Target, the fatty acid-binding protein DegV from Clostridia: MGKVHIFTNSVSDLSPELAAQYGITLVPDTMIFDGRVYLNNIDIDPPRFFSMMKKADKLPTSSHPNIAQYIDSFRTVREGHEILCIAITSKMSGSFGTAGIAAREMSENGVRVTVYDSLQVSHGLAMMAIEAAKQAALGKSCSEICAFLDELRPRVGVYFSMRSLQNAKKGGRVGAIRALAADALGIKPILQFSDGLVRDVGVVRGLPSAREAVFKRFTRSVDPSHECFVFHSGNYDEAEALRARILTHFPGMTVHLAWVGAVIGIYTGEGCLGLAYRLRA

Starting design, a 69-residue minibinder: MTPWERFFKSLEEEVTFEELRDLVIEAMMILKNHPEEVKNPEVYRRELLGLYPELEEWVAEREAEERGR

Co-folded model of the target and the binder:
Amino acid sequence: MGKVHIFTNSVSDLSPELAAQYGITLVPDTMIFDGRVYLNNIDIDPPRFFSMMKKADKLPTSSHPNIAQYIDSFRTVREGHEILCIAITSKMSGSFGTAGIAAREMSENGVRVTVYDSLQVSHGLAMMAIEAAKQAALGKSCSEICAFLDELRPRVGVYFSMRSLQNAKKGGRVGAIRALAADALGIKPILQFSDGLVRDVGVVRGLPSAREAVFKRFTRSVDPSHECFVFHSGNYDEAEALRARILTHFPGMTVHLAWVGAVIGIYTGEGCLGLAYRLRA
Amino acid sequence: MTPWERFFKSLEEEVTFEELRDLVIEAMMILKNHPEEVKNPEVYRRELLGLYPELEEWVAEREAEERGR
């Protein structure tokens, strides 16, 4: 019987270990740093990336997988089996379209590939990939999994705060963020990933207040019967304290500590702290 | 409490962007009309204008509305 294999981008920020646990195949994004080419989470991991960023004068760049890279990844699946590729939001990357071209070429090789536009990135995308993998493990068809993802997608909550918006600004990724930080005023946006984009949903003065506002949004909206991610970009002690605080508030909840990945980390810089979780109904 | 002190107190809690825009307009009007109430008003004026290049337009619109009442 053909099994549905779950694929997603490396910009889901799933660790190789967690991806392997769920049988998820990661298609790597490419990073160019100081003139060198790195495959995300193959040639460079988040700790090494953030260490290199401390010394960097210029931001690295990234690219989504090309058609050949998608085909090479999809070819690891046997004829008669199916692939569901859960792609990073089409609103921020050409990856969905590129994977679609590769999927059409794969049909000539007897492997059916469906590409799903998650309208998510990073740990929001990770949540969707994990839940899809759970459905596949129950023997659900690709169409059943896609219908499930349509119901799940509006219930993915992602809120975060950043120590600095300078990297996002330098990289041209501030288009939807209206409340840019100002040093003398100390204004910090509360950021959400929703409907395929990053947007500011509020502002406060000071980073500690921004962290608190994120926590308040989480406690008011979470379904604690599902697992969540606390994600960080090198500020491990803050992330562990947040995880401990969540477990005090919701004993028995499964809370993963996770890195913002290298490619996403280009834009967050060090000191991002956030939550990806299931919104209650 | 001075109008300027009220501006910072309003940001102790999360506000929406729309609420922030109104606060920033009011802050700029304070900086324009009562700079003596603010330590280093040019620093704040420069930062507010850097955040919102359209802020002078917003202030002008608010001032015109007030004249039309």
């Amino acid at each position: 019987m053909g099994k549905v294999h779950i694929f997603t981008n490396s910009v889901s920020d799933l660790s190789p270990e967690l991806a392997a646990q769920y049988g998820i195949t990661l298609v790597p994004d490419t990073m160019i740093f100081d003139g060198r080419v790195y495959l995300n989470n193959i040639d460079i991991d988040p700790p090494r990336f953030f260490s290199m960023m401390k010394k960097a004068d210029k931001l690295p760049t990234s690219s989504h997988p090309n058609i050949a890279q998608y085909i090479d990844s999809f070819r690891t699946v046997r004829e008669g089996h199916e692939i569901l590729c859960i792609a990073i939001t089409s609103k921020m990357s050409g990856s969905f379209g590129t994977a679609g071209i590769a999927a059409r070429e794969m049909s000539e090789n007897g492997v059916r590939v469906t590409v799903y536009d998650s309208l998510q990135v990073s740990h929001g995308l990770a949540m969707m990939a994990i839940e899809a993998a759970k459905q596949a493990a129950l023997g659900k068809s690709c169409s059943e999994i896609c219908a499930f993802l349509d119901e799940l997608r509006p219930r993915v909550g992602v809120y975060f705060s950043m120590r600095s918006l300078q990297n996002a600004k330098k990289g041209g990724r501030v288009g939807a963020i209206r409340a840019l930080a100002a040093d003398a005023l100390g204004i910090k946006p509360i950021l959400q990933f929703s409907d395929g984009l990053v947007r500011d949903v509020g502002v406060v003065r000071g980073l500690p207040s921004a962290r608190e506002a994120v926590f308040k949004r989480f406690t008011r909206s979470v379904d604690p019967s599902h697992e969540c991610f606390v994600f960080h970009s090198g500020n491990y002690d803050e992330a562990e304290a947040l995880r401990a605080r969540i477990l005090t508030h919701f004993p028995g909840m499964t809370v993963h500590l996770a890195w913002v990945g290298a490619v996403i980390g280009i834009y967050t810089g060090e000191g991002c702290l956030g939550l990806a979780y299931r919104l209650r109904a | 409490m001075t109008p300027w002190e009220r501006f910072f107190k309003s940001l102790e809690e999360e506000v929406t962007f729309e609420e922030l825009r109104d606060l920033v307009i009011e802050a700029m009007m304070i900086l324009k009309n009562h700079p003596e109430e603010v330590k280093n008003p040019e620093v704040y004026r420069r930062e507010l204008l850097g955040l919102y290049p359209e802020l002078e337009e917003w202030v002008a619109e608010r001032e015109a509305e007030e004249r039309g009442r």

The site on DegV combines a loop and short helix (Arg178 to Leu185), strand residues (Ile187, Ile190 and Asp200 to Arg205), and a helix bearing Ser209, Ala213, Lys216 and Arg217. All structures and outcomes here are computed rather than measured, so real binding may differ. Each step makes one replacement in the baseline, the best design so far.

## Step 1: Y52W

Q: What is the net effect of Y52W on binding?

A: Essentially none is predicted, so the baseline stays. Tyrosine and tryptophan at this binder loop position both just graze the target's Arg178. Elsewhere, the binder's Glu13 loses its salt bridge to Lys216, and its Glu47 loses contact with Ala182 and a hydrogen bond to Ala184, at no evident cost.

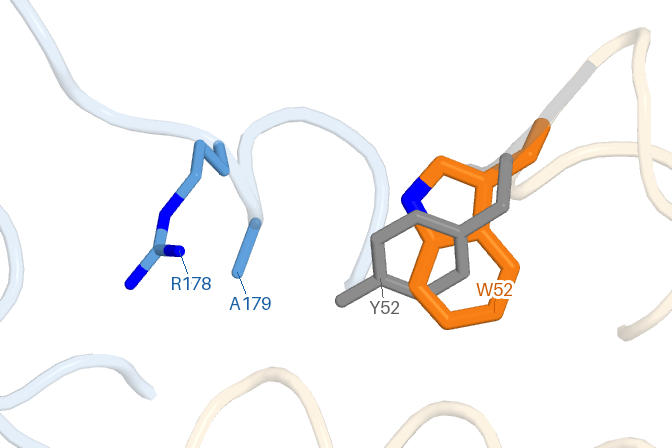
Y52W beside Arg178 and Ala179, with the old side chain gray, the new one orange and target residues blue. These views use one predicted model apiece and draw its polar contacts as dashes; the text counts only contacts that most of the models share.

## Step 2: F8D

Q: What's the binding verdict on F8D?

A: Unfavorable: weaker predicted binding. Phe8, in the binder's first helix, rests against the target's Leu185 and Arg205, while the aspartate variant cannot be placed reliably. A small, charged group is probably a poor substitute for a ring covering nonpolar surface.

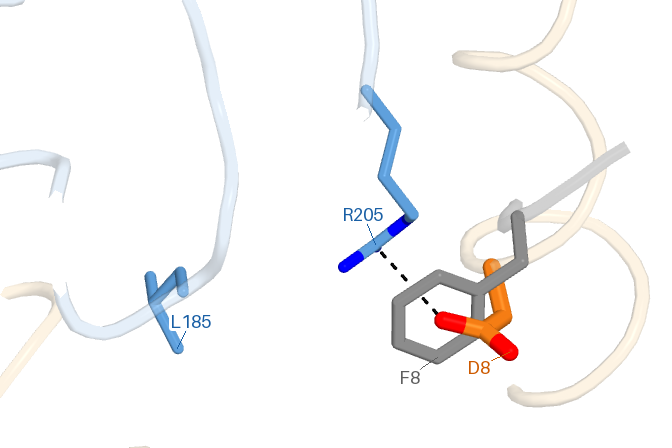
F8D with the target's Leu185 and Arg205.

## Step 3: L11R

Q: Before L11R goes on the order sheet, does it help or hurt?

A: Binding is expected to suffer. The binder's Leu11, also in helix 1, touches the target's Ile187 and shares a backbone hydrogen bond with Arg205. Arginine leaves the pose uncertain, perhaps because its charge suits neither the greasy isoleucine nor the positive Arg205.

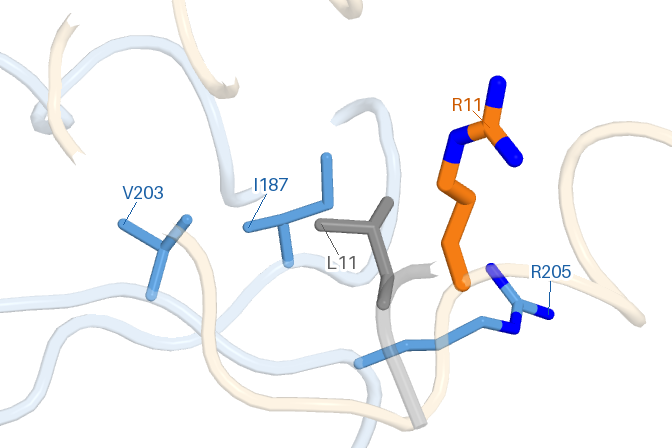
L11R with the target's Ile187, Val203 and Arg205.

## Step 4: E47F

Q: At a best estimate, does E47F strengthen, weaken or preserve binding?

A: It weakens it, by this prediction. Glu47, in the binder's third helix, lies along the target's Ala182 to Leu185 and hydrogen-bonds to the backbone of Ala184 and Leu185. A phenyl ring cannot make those bonds, which may be why no dependable pose emerges.

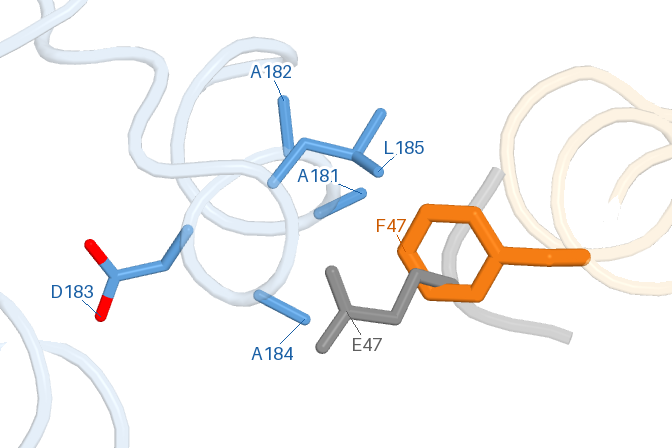
E47F with target residues Ala181 to Leu185.

## Step 5: P53A

Q: Does the P53A variant bind less or more avidly than the baseline?

A: About equally, as modelled, so proline stays. Neither residue at this binder loop position keeps steady contact with DegV. The binder's Phe17 shifts from the target's Arg178 to Leu180, with no apparent benefit.

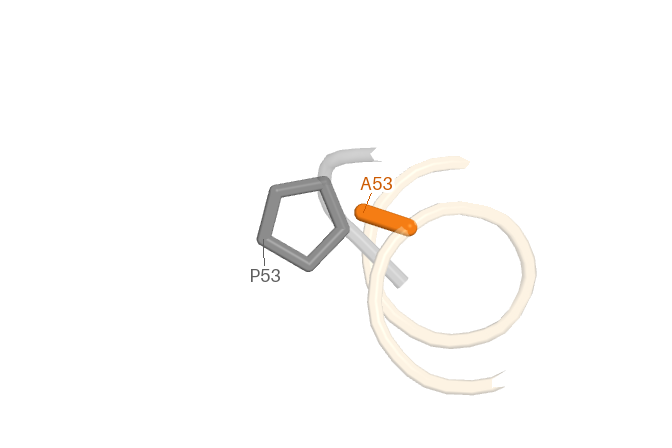
P53A, with no target residue close enough to draw.

## Step 6: F17L

Q: Where does F17L land relative to the baseline?

A: Above it in predicted binding, and it becomes the new baseline. Phe17, in the binder's second helix, leans on the target's loop at Arg178, whereas leucine settles against Asp200 and Gly202 on the strand. Glycine leaves room for a close approach, which the smaller, branched side chain may exploit better.

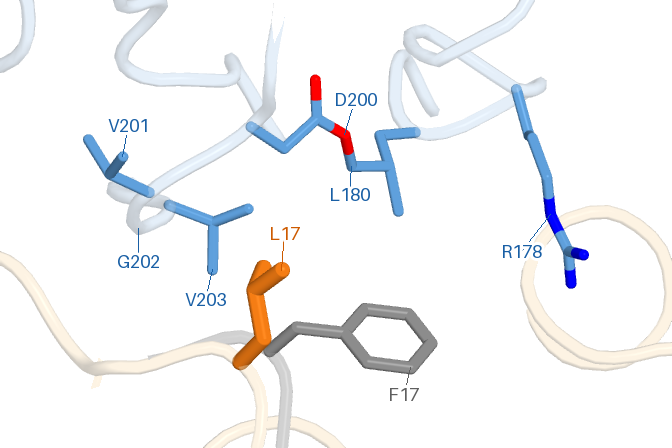
F17L with the target's Arg178, Leu180 and Asp200 to Val203.

## Step 7: E12K

Q: What is the net effect of adding E12K?

A: A net loss in computed binding. Glutamate and lysine at this binder loop position both only skim the target's Val204 and Ser209, so the contacts don't explain it. A positive charge may be unwelcome at a site containing Arg205, Lys216 and Arg217.

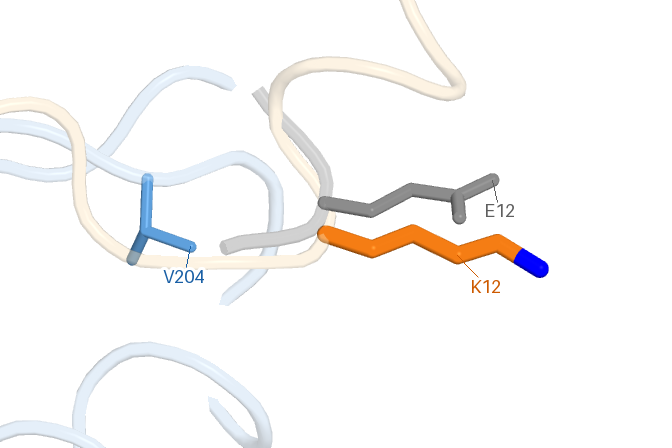
E12K beside the target's Val204.

## Step 8: E54D

Q: What's the verdict on E54D?

A: Unfavorable: binding is predicted to weaken. Glu54, in the binder's fourth helix, just reaches the target's Arg178, and the shorter aspartate holds no lasting contact. Some charge attraction may be lost, though so faint a contact is thin evidence.

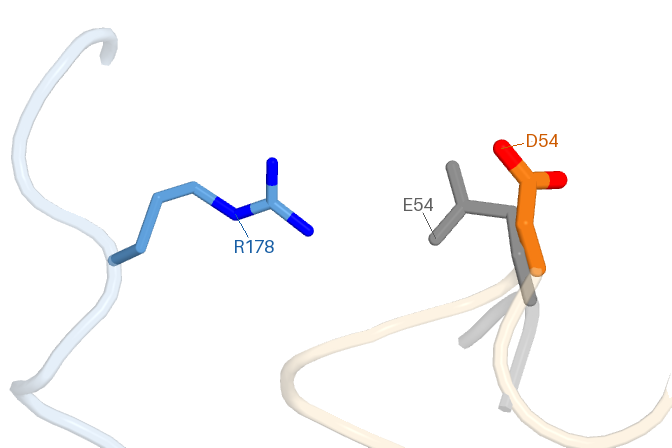
E54D with the target's Arg178.

## Step 9: E14A

Q: Before ordering E14A, should we expect it to help or hurt?

A: It hurts predicted binding badly. From the binder's loop, Glu14 fits against the target's Ile190, Gly202 and Ala213 and forms a salt bridge with Arg217. The alanine variant has no trustworthy pose, probably because a methyl group offers neither the reach nor the charge.

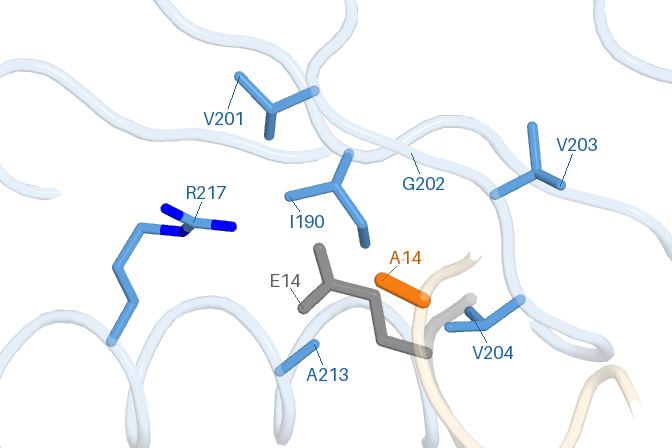
E14A with target residues including Ile190, Gly202, Ala213 and Arg217.

## Step 10: L20F

Q: Is L20F likely to strengthen, weaken or preserve binding?

A: It strengthens it greatly, by this prediction, and joins F17L in the baseline. Leu20, in the binder's second helix, meets only the target's Val203. Phenylalanine keeps that contact and extends to Leu180 and Ile187, apparently filling a hydrophobic patch that leucine only partly covers. The binder also gains a backbone hydrogen bond from its Glu12 to Ser209, and its Tyr52 now rests on Leu180.

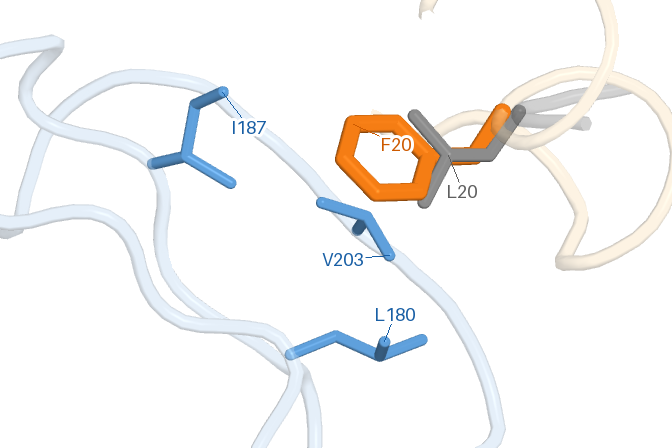
L20F with the target's Leu180, Ile187 and Val203.

## Step 11: V15M

Q: Does the V15M variant bind less or more avidly than this baseline?

A: Far less avidly, as modelled. Val15, in the binder's loop, holds the target's Val203 through both side-chain packing and a hydrogen bond between backbones. Methionine keeps the bond but loses the packing, and the binder's Glu12 lets go of Ser209. A compact, beta-branched residue probably suits this strand-like pairing better than a long, flexible one.

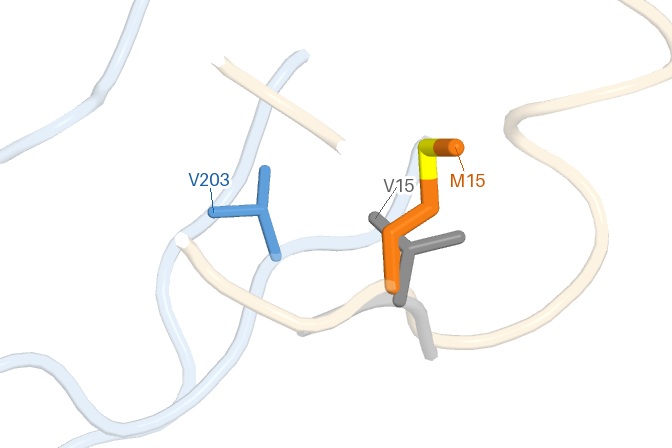
V15M beside the target's Val203.

## Step 12: E47R

Q: Where does E47R land against the baseline?

A: Far below it in predicted binding. The binder's Glu47 now nestles against the target's Ala182 to Ala184 and hydrogen-bonds to the backbone of Asp183, Ala184 and Leu185. Arginine merely lies against Leu185. The binder's Leu51 picks up Ala182, but its Trp4 and Leu11 lose packing on Leu185 and Arg205, respectively, and its Glu12 loses the Ser209 bond. Together with E47F, this suggests that the carboxylate caps exposed backbone NH groups at the start of the target's helix, which neither replacement can do.

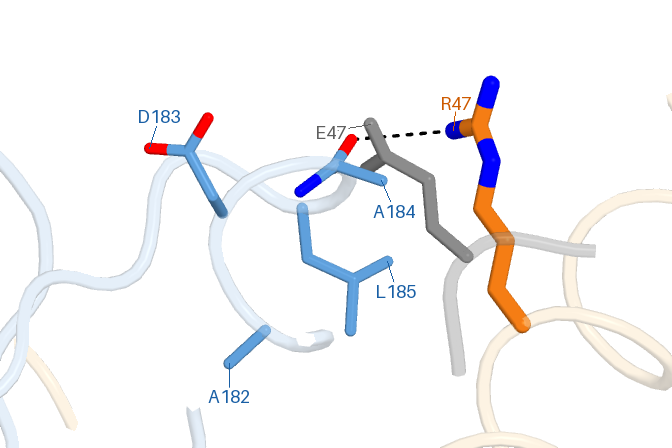
E47R with target residues Ala182 to Leu185.

## Step 13: V43I

Q: What net effect does V43I have on binding?

A: No real change is predicted, so valine stays. Either side chain, on the binder's third helix, only brushes the target's Ala184, and the extra carbon seems to add nothing useful.

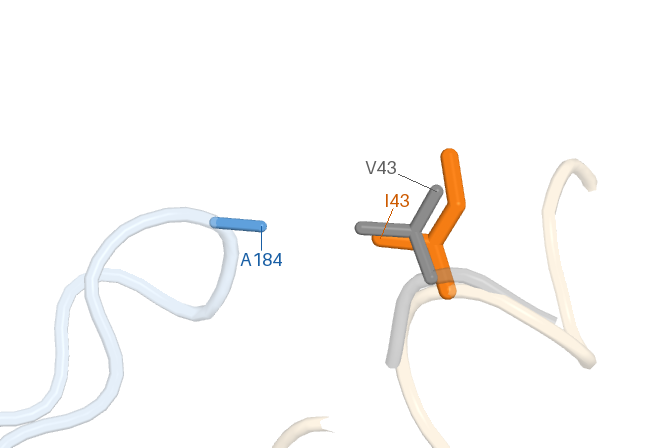
V43I beside the target's Ala184.

## Step 14: Y44R

Q: What's the binding verdict on Y44R?

A: Very unfavorable: much weaker predicted binding. Tyr44, in the binder's third helix, covers the target's Ala184 and Leu185, while arginine finds no stable contact. The binder's Trp4 and Phe8 also come off Leu185, and its Glu12 loses the Ser209 bond. New contacts from the binder's Phe20 and Leu51 to Ala182, and its Glu47 to Leu185, do not compensate. The tyrosine probably helps organize an aromatic cluster around the target's leucine.

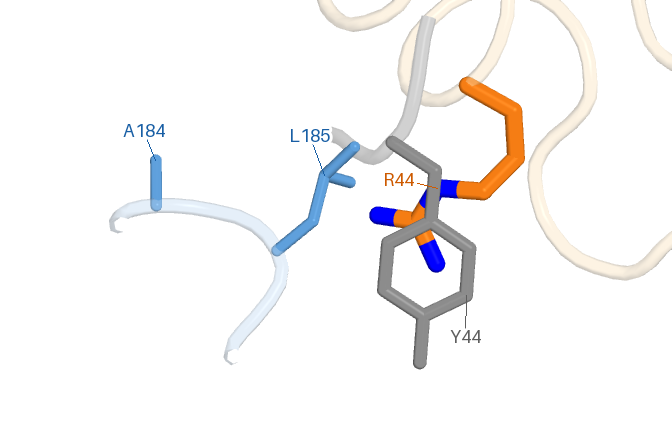
Y44R with the target's Ala184 and Leu185.

## What DegV wants from a binder

The best design is F17L+L20F, which has a confidently modelled interface and ranks far above the start in predicted binding.

Its sequence: MTPWERFFKSLEEEVTLEEFRDLVIEAMMILKNHPEEVKNPEVYRRELLGLYPELEEWVAEREAEERGR

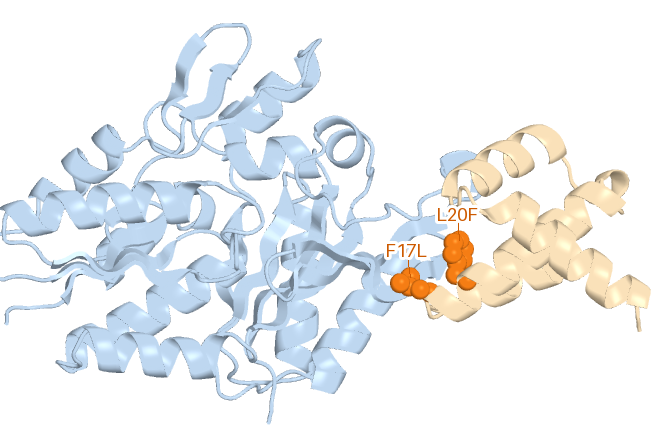
The final complex, with DegV pale blue, the binder pale orange and the F17L+L20F side chains as orange spheres.

The predictions favor nonpolar side chains sized to their surroundings. On the binder, that means phenylalanine over leucine at position 20, spanning the target's Leu180, Ile187 and Val203, but leucine over phenylalanine at 17, against Asp200 to Gly202. The binder's Trp4, Phe8, Tyr44 and Leu48 gather around the target's Leu185, while its Leu11 and Val15 combine packing with backbone hydrogen bonds to the target's strand.

They also favor two binder glutamates as polar anchors: Glu14 for the salt bridge to the target's Arg217, and Glu47 for the backbone of Asp183 to Leu185.

The modelled results argue against replacing those anchors, putting charge at binder positions 8, 11 or 44, or lengthening Val15 to methionine. Conservative replacements at 43 and 52, and alanine at 53, make little difference. Light contact does not guarantee freedom, however: glutamate is still preferred over lysine at 12 and over aspartate at 54.